# Nanobody design against an archaeal precorrin-3B C(17)-methyltransferase

The target is precorrin-3B C(17)-methyltransferase from Archaea.

Target sequence: MGVLLLQSRDNRGRLYIVSTGPGNLLHMTPRALKALGEAECVIGNGFYLDLVMPMLAGKEVIRSSMGREVDRAKKALALAEDRIVAMVSGGDAGIYGMASIVLEVAERSGTAVPVEVVPGITAAVSAASRLGSPLSGDYVTMSLSDLLTPWEEIERRLDLAFQMRVPVVLYNPRSRGRPHNLGAAIGIARRHLPAETPVGVVRNAYREGEERLITTLGEFEDHFAFVDMHSIVFVGGEETRIWRDEGDERGIITPRGYHRKYVY

Starting nanobody, numbered sequentially along the chain: QVQLQESGGGLVQAGGSLRLSCAASGSISSMILLGWYRQAPGKQRELVAVIIGEFILYADSVKGRFTISRDNAKNTVYLQMDSLRPEDTAVYYCNAAKGSGKATIYWGQGTQVTVSS

The two are predicted to dock like this:
Amino acid sequence: MGVLLLQSRDNRGRLYIVSTGPGNLLHMTPRALKALGEAECVIGNGFYLDLVMPMLAGKEVIRSSMGREVDRAKKALALAEDRIVAMVSGGDAGIYGMASIVLEVAERSGTAVPVEVVPGITAAVSAASRLGSPLSGDYVTMSLSDLLTPWEEIERRLDLAFQMRVPVVLYNPRSRGRPHNLGAAIGIARRHLPAETPVGVVRNAYREGEERLITTLGEFEDHFAFVDMHSIVFVGGEETRIWRDEGDERGIITPRGYHRKYVY
Amino acid sequence: QVQLQESGGGLVQAGGSLRLSCAASGSISSMILLGWYRQAPGKQRELVAVIIGEFILYADSVKGRFTISRDNAKNTVYLQMDSLRPEDTAVYYCNAAKGSGKATIYWGQGTQVTVSS
């Protein structure tokens, strides 16, 4: 009788994988902010931790470098056995973020730690809003990073994606370590799409240094220097168009198809 | 540089009320976060209430009893504390953050709130 009453198991440990969105507290969801506020310990890449720094007061903060994602996942799960832990992940945690590796590690370890993925605004969506409505309906998202996926597989997927003639979003389009992948991707796009196909780029969406570029597939190579690792590239689909007003580019529009049924 | 000064702390009986004020030496209208934290003896500093833009977040332990507000004209943040309990006893700190990306964080020196049973 008394032994069980003296052995209280308070399993309050849990792990939130918290999406930070594009770059400030105003673009985090209320649920992400609440999860972060509840956490006793916050772990993540230094860049994303800095974006949420005002919420970190009084918490244990563990900074982890790029390239240490597996170790970060293991550490977060271990800490979460008896504490509320938040792991921050940029944009949306399920879209080129930390959610899948954390869940893979949890699965392989057999942990009983509850894990919740808290969604956010992925870069494709936040960047698209700075151009207008370049996506609108069906679209394809691709990453040009060959760190984890062989380039020949990326190349095959790009060829198929551009054949669909829907908008294509390119994450990780260009970096110092991968300066040539964008050119290869655009070369593939040009095999399937005309030179006047709209192209949009947003750099640092909703962050300091935000800039946008609207151009065409035929002219885009002249602008590759604009594109960096904080950029999202949009290649338009078959009906995507640039809205121009007296020489000014108002935005990029991919129509939903209402013009086929209604007059306006 | 912004300086934050708390006031309104003191001794109060359980069930009572206090209103904390935080006067800022500069404009609070541009702050991305304004808030109150507290630290009880032997415990870590914890969030009590924050304003982020127009969104307000309360710790579960104070929700329904505490109200955070701001007066931009007076550059002042308030914490109305009702139905106080002995476990609310702590040093209360005003907090503000300015900027996007890597924010500049400001703290007050704290004001003691003691709730007697």
């Amino acid at each position: 009788m008394g032994v069980l009453l003296l052995q209280s198991r308070d399993n309050r440990g849990r792990l939130y994988i918290v999406s930070t969105g594009p770059g400030n507290l105003l673009h985090m969801t209320p649920r992400a902010l609440k999860a972060l506020g509840e956490a006793e310990c916050v772990i993540g890449n230094g860049f994303y931790l800095d974006l949420v720094m005002p919420m970190l007061a009084g918490k244990e903060v563990i900074r982890s470098s790029m390239g240490r994602e597996v170790d970060r996942a293991k550490k977060a799960l271990a800490l979460a056995e008896d504490r509320i832990v938040a792991m921050v992940s940029g944009g949306d945690a399920g879209i080129y973020g930390m959610a899948s590796i954390v869940l893979e590690v949890a699965e392989r370890s057999g942990t009983a730690v509850p894990v919740e993925v808290v969604p956010g605004i992925t870069a494709a969506v936040s960047a698209a809003s700075r151009l207008g409505s370049p996506l609108s309906g069906d679209y394809v998202t691709m990453s040009l990073s060959d760190l984890l996926t062989p380039w020949e597989e990326i190349e095959r997927r790009l060829d198929l994606a551009f054949q669909m003639r829907v908008p294509v979003v390119l994450y990780n389009p260009r970096s110092r370590g991968r300066p040539h992948n964008l050119g290869a991707a655009i070369g593939i796009a040009r095999r399937h799409l005309p030179a006047e196909t709209p192209v949009g780029v947003v750099r640092n969406a909703y962050r300091e240094g935000e800039e946008r570029l609207i151009t065409t597939l035929g002219e885009f190579e002249d602008h590759f220097a604009f594109v960096d690792m904080h950029s999202i590239v949009f290649v338009g689909g078959e009906e995507t168009r640039i809205w121009r007003d007296e020489g000014d580019e108002r935005g990029i529009i991919t129509p939903r198809g209402y013009h086929r049924k209604y007059v306006y | 540089q912004v300086q934050l000064q708390e006031s309104g702390g003191g001794l109060v009986q359980a069930g009572g009320s206090l209103r904390l004020s935080c006067a800022a030496s500069g404009s609070i209208s541009s702050m991305i976060l304004l808030g109150w934290y507290r630290q009880a003896p032997g415990k870590q500093r914890e969030l009590v209430a924050v304003i982020i833009g127009e969104f307000i977040l309360y710790a579960d332990s104070v929700k329904g009893r505490f109200t955070i507000s701001r007066d931009n004209a007076k550059n002042t943040v308030y914490l109305q504390m009702d139905s106080l309990r002995p476990e609310d006893t702590a040093v209360y700190y005003c907090n503000a953050a300015k900027g996007s990306g890597k924010a500049t964080i400001y703290w007050g020196q704290g004001t003691q709130v003691t709730v007697s049973s």

All structures and binding effects described here come from computation, and none has been measured.

Step 1. G101M in CDR3 leaves predicted binding about the same. The glycine only grazes target D50 and L51, whereas methionine reaches across to target F47 and L51. Elsewhere, binder Y37 loses its hydrogen bond to the backbone of target P54, and binder I105 loses contact with target M53. These losses may offset the new hydrophobic packing. The starting nanobody remains the best design so far.

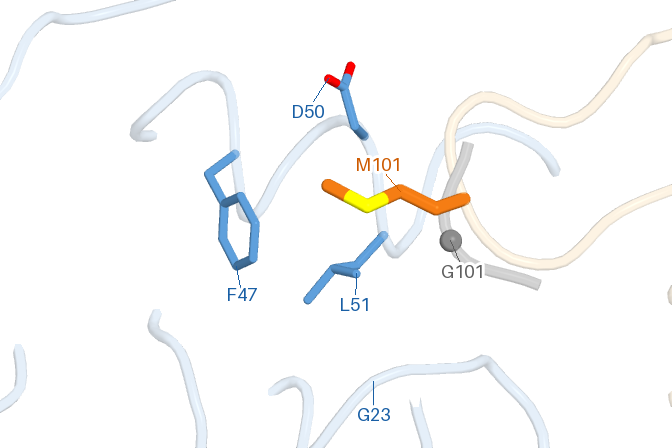
G101M beside target G23, F47, D50 and L51, with the old side chain in gray, the new one in orange and target residues in blue. Only one of the repeated predictions is pictured each time, with dashes for its possible hydrogen bonds; the description keeps to bonds found in a majority of the models.

Step 2. With S100F and A103Y, both in CDR3, predicted binding is stronger. Binder S100 hardly reaches target E208, but the phenylalanine lies against target N24, Y206 and R207. The tyrosine at 103 keeps alanine's contact with target P54 and adds a hydrogen bond to the backbone of target L51. Binder I32 also picks up target L25, while binder K102 leaves target D50. The two rings probably fill space that the small side chains left open, although this step cannot divide the credit between them. Both swaps are carried forward.

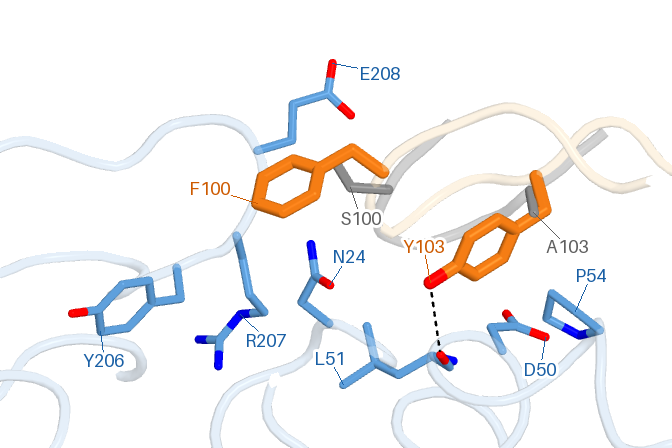
S100F and A103Y with target N24, D50, L51, P54, Y206, R207 and E208.

Step 3. I52H in CDR2 and Y103H in CDR3 together make a much poorer predicted binder. In the best design so far, I52 rests on target L33, and Y103 holds target P54 and the L51 backbone. The variant cannot be placed reliably on the target, so its contacts are unknown. Histidine is more polar than isoleucine and shorter than tyrosine, so it may suit neither site, but either swap could be responsible. Neither is kept.

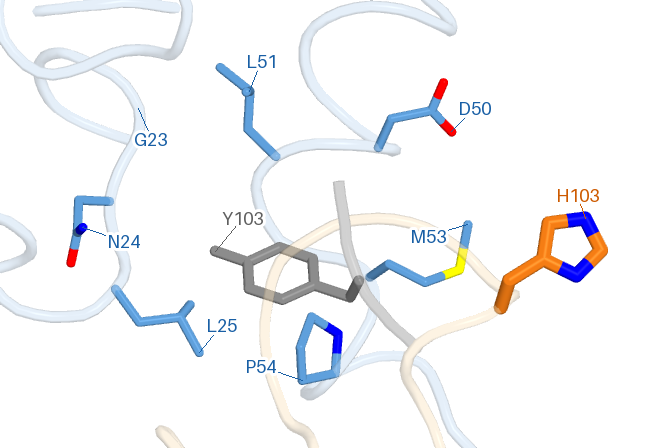
Y103H, with the variant laid onto the earlier design's pose, near target G23, N24, L25, D50, L51, M53 and P54.

Step 4. F100L in CDR3 makes no clear difference to the modelled interaction. Leucine stays on target N24 but gives up the ring's contacts with target Y206 and R207. A hydrogen bond from binder framework residue Q44 to the backbone of target G58 also disappears. This suggests that neither the reach to Y206 and R207 nor that bond is essential. F100 stays.

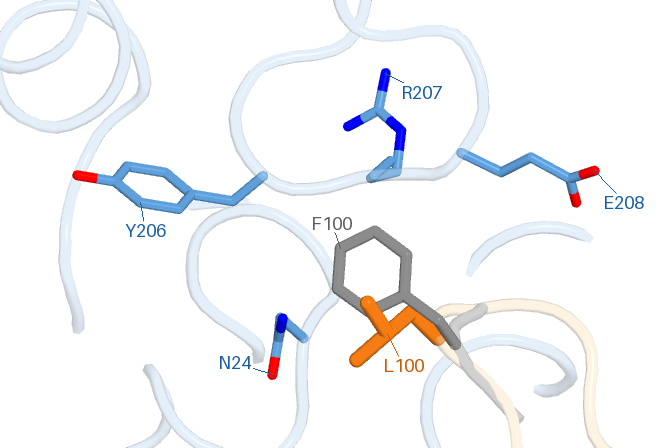
F100L next to target N24, Y206, R207 and E208.

Step 5. G53V in CDR2 is predicted to impair binding severely. The glycine sits just at the edge of target L26, and valine packs against that leucine. An added hydrophobic contact would normally seem helpful, so the contacts do not explain the result. The loop may need a backbone shape that glycine adopts easily, or it may lack room for a branched side chain. The glycine is retained.

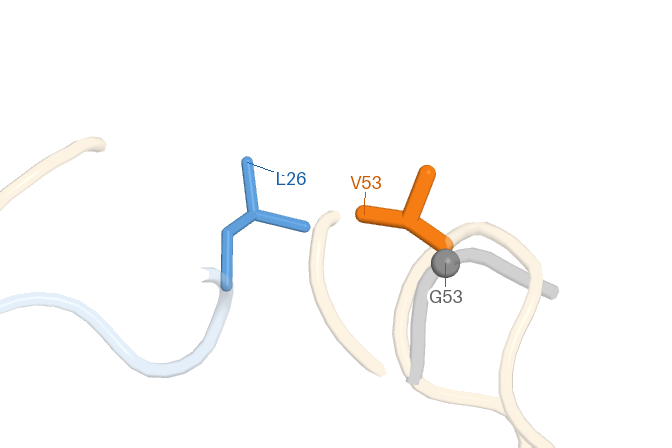
G53V and target L26.

Step 6. After F100Q in CDR3, predicted binding is essentially unchanged. Glutamine keeps the contact with target N24 and replaces the ring's packing on target Y206 and R207 with a hydrogen bond to the Y206 backbone. Aromatic, aliphatic and polar side chains thus perform alike here, and all of them touch N24. The position appears tolerant, perhaps because it is partly exposed to solvent. The best design so far keeps F100.

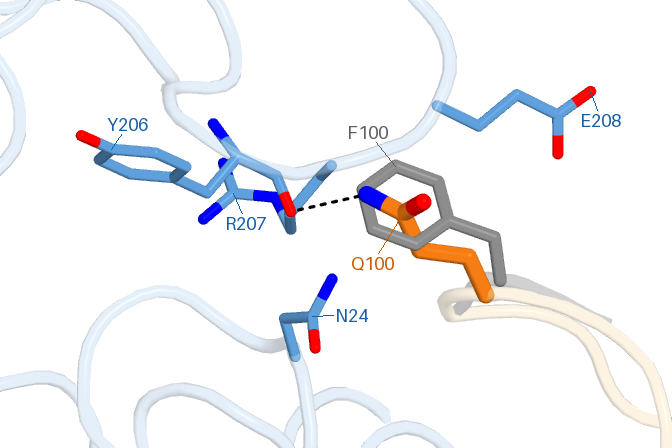
F100Q alongside target N24, Y206, R207 and E208.

Step 7. When L57Y in CDR2 is combined with Y103S in CDR3, the modelled interaction gets much weaker. Binder position 57 moves from target K34 to target G37. Serine at 103 makes no lasting contact, so the packing on target P54 and the hydrogen bond to target L51 are both gone.

The binder's framework shifts as well. Its D60 loses a salt bridge with target K34, along with an unfavorable closeness to target E38, and its R45 takes over from Q44 in bonding to the target G58 backbone. The binder seems to settle differently once these contacts are disturbed, though the effects of the two swaps cannot be separated. Both are dropped.

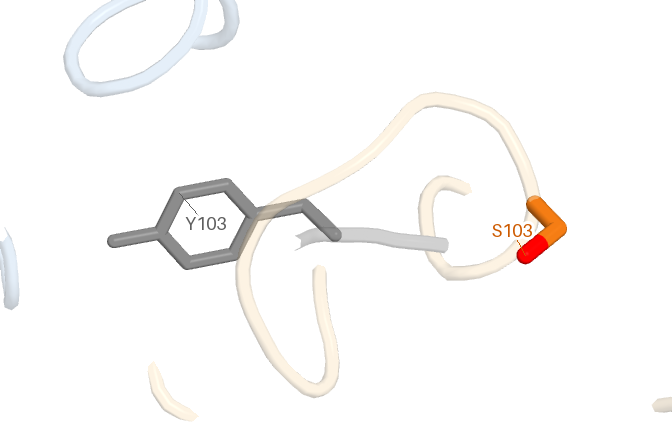
Y103S, with the old binder laid onto the new pose and no target residue close enough to be drawn.

Step 8. F100Y and I105M, both in CDR3, give about the same predicted binding as the best design so far. Tyrosine keeps the contacts with target N24, Y206 and R207, extends to target E208 and forms a hydrogen bond with the Y206 backbone. Methionine covers target M53 as well as the P54 that isoleucine already touches. The extra contacts bring no clear gain, possibly because burying a hydroxyl and ordering a flexible side chain have costs of their own. Neither swap is adopted.

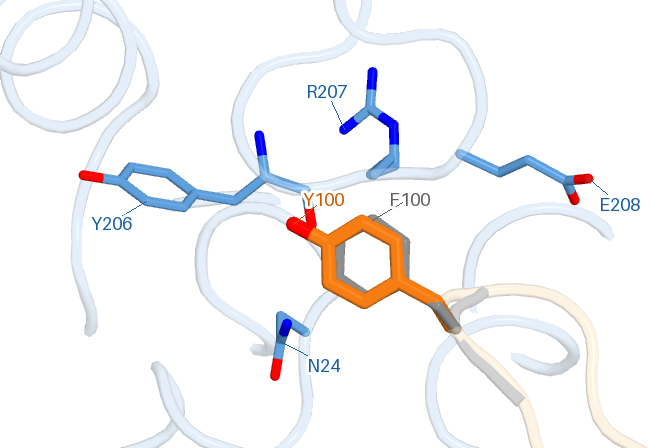
F100Y with target N24, Y206, R207 and E208.

Step 9. The CDR2 pair I52V and L57A yields a far poorer predicted binder. Valine at 52 still meets target L33 and also touches target L25. Alanine at 57 is too short to maintain leucine's contact with target K34. That lost packing is the more visible explanation, but a cost from shortening position 52 cannot be excluded. The binder keeps I52 and L57.

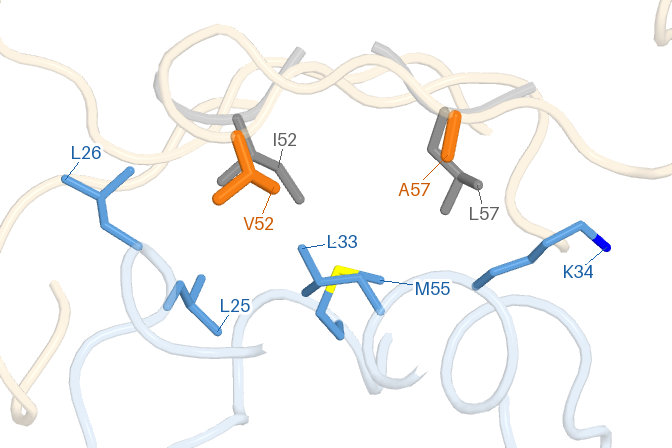
I52V and L57A near target L25, L26, L33, K34 and M55.

Step 10. With I32Y in CDR1 and L57Q in CDR2, predicted binding is much weaker. Binder I32 sits on target L25 and L26, whereas the tyrosine only brushes L26, a residue that binder I52 now contacts. Glutamine at 57 keeps target K34, adds target L33 and forms a hydrogen bond with the backbone of target P30. The larger ring may fit poorly against the leucines, or the polar amide may be a poor substitute in a largely hydrophobic patch. Both swaps are discarded.

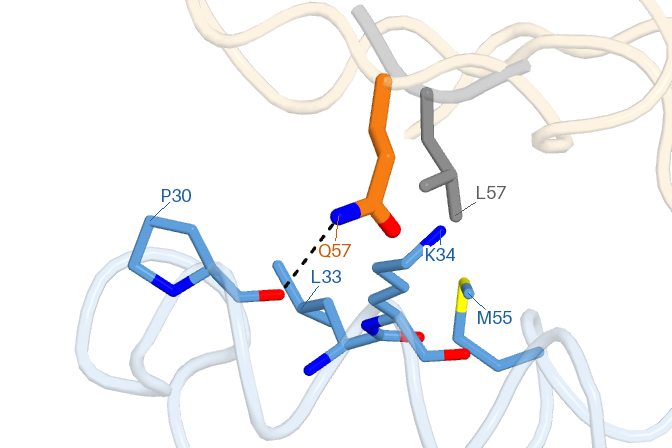
L57Q beside target P30, L33, K34 and M55.

Step 11. L57K in CDR2, made alone, is predicted to impair binding sharply. Like leucine, the lysine lies against target K34. Binder Q44 loses its bond to target G58, but that also happens in step 4 without evident harm. A likelier cause is the positive charge placed next to the target's own lysine. Every design with tyrosine, alanine, glutamine or lysine at 57 fares much worse, which is consistent with a need for a medium-sized nonpolar side chain, although only this swap is tested in isolation. L57 stays.

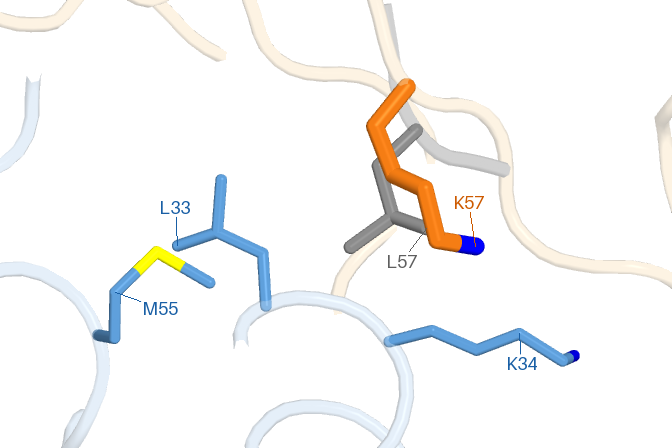
L57K with target L33, K34 and M55.

Step 12. N95Y and G101E, both in CDR3, are predicted to improve binding. Binder N95 has no stable contact, while the tyrosine reaches target P54 and A57. It forms a hydrogen bond with the P54 backbone, and binder Y37 loses its own bond to that backbone. The glutamate replaces glycine's faint contacts with target G23, D50 and L51 by packing on target L51, R207 and E208, and it bonds to the E208 backbone.

The nearby positive charge of R207 may compensate for repulsion from E208. Both swaps put a substantial side chain where there was little contact, and their separate contributions are unknown. The pair is carried forward.

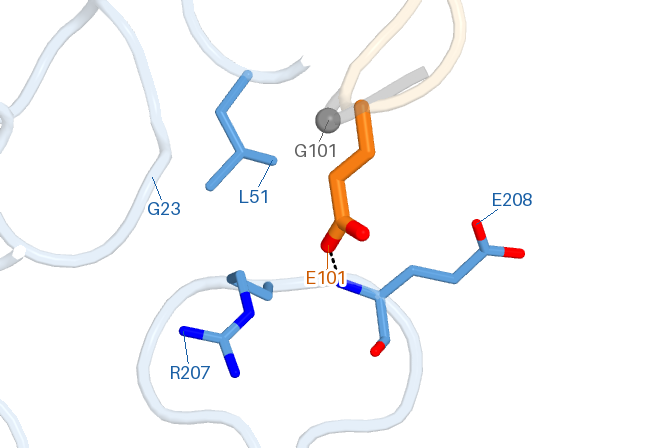
G101E among target G23, L51, R207 and E208.

Step 13. F55Y in CDR2 together with F100Y in CDR3 leaves the modelled interaction about as strong as before. Tyrosine at 55 lies on target P30 and L33, just as phenylalanine does. At 100, the phenylalanine now spans target N24, Y206, R207 and E208, while the tyrosine touches only N24. This again suggests that the outer contacts of position 100 matter little. Both phenylalanines remain.

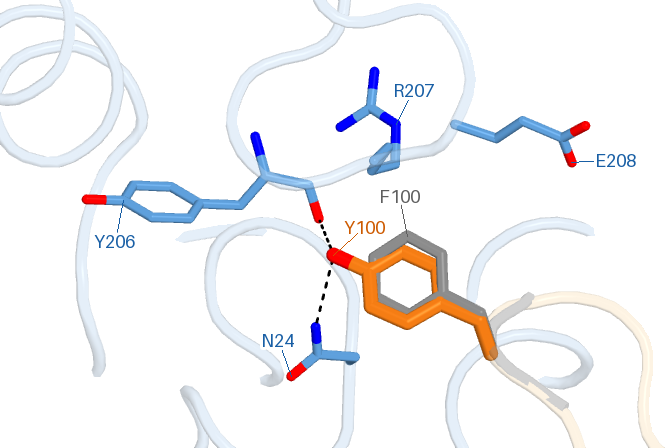
F100Y shown with target N24, Y206, R207 and E208.

Step 14. K102P in CDR3 produces a better predicted binder. Neither the lysine nor the proline makes a steady contact with the target, so the effect is probably indirect. Binder F100 gains target G23 and L51, and binder I32 gains target N24. Meanwhile binder E101 leaves target L51, and binder Q44 loses its hydrogen bond to target E40 and its contact with target G58. Proline restricts the backbone and may hold CDR3 in a shape that presents its neighbors well. The swap is kept.

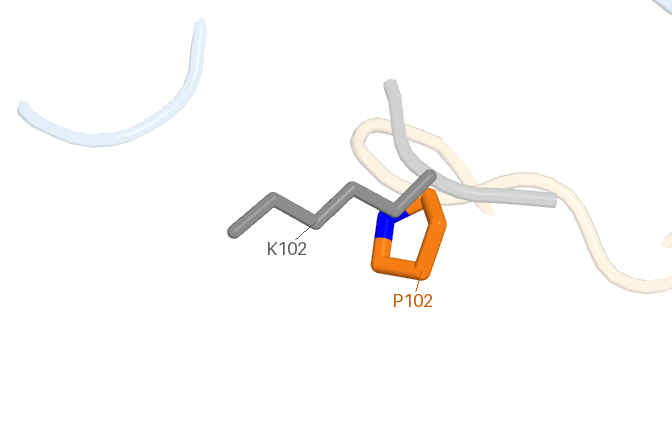
K102P, with no target residue near enough to be drawn.

The best design overall comes from step 14 and carries N95Y, S100F, G101E, K102P and A103Y. Its predicted binding is much stronger than that of the starting nanobody, and its interface is modelled with confidence.

Final sequence: QVQLQESGGGLVQAGGSLRLSCAASGSISSMILLGWYRQAPGKQRELVAVIIGEFILYADSVKGRFTISRDNAKNTVYLQMDSLRPEDTAVYYCYAAKGFEPYTIYWGQGTQVTVSS

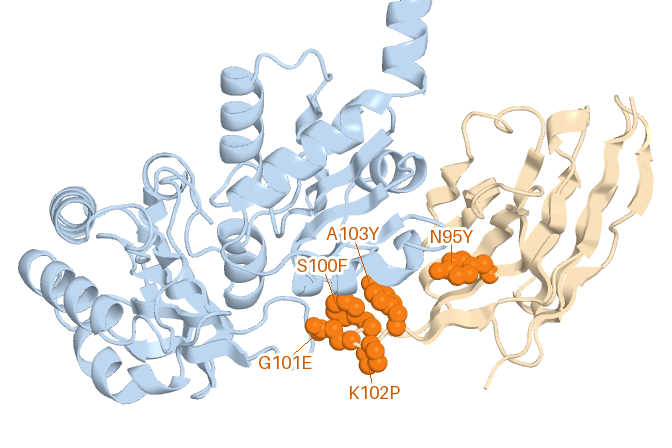
The whole final complex, with the target in pale blue, the binder in pale orange and the side chains that differ from the start as orange spheres.

Against this target, the predictions favor a CDR3 that covers the surface from L51 to A57 with large side chains and bonds to its backbone. Binder Y95 and Y103 both pack on target P54, with Y95 bonding to the backbone of P54 and Y103 to those of target L25 and L51. Binder Y37, A97, I105 and W107 complete this patch. In the final model, binder E101 forms a salt bridge with target R207, and proline at 102 is preferred to lysine despite having no steady contact. Position 100 accepts a range of medium or large side chains that reach target N24.

In CDR1 and CDR2, the predictions favor keeping the hydrophobic contacts. Binder I32 and L33 cover target L26 and L25, binder I52 and an aromatic ring at 55 meet target L33, and binder L57 lies on target K34, which also pairs with binder D60. The clearest things to avoid are valine in place of glycine at 53 and lysine at 57. Other replacements at 57, smaller residues in place of Y103, and changes to I32 or I52 also look risky, though that evidence comes only from paired swaps.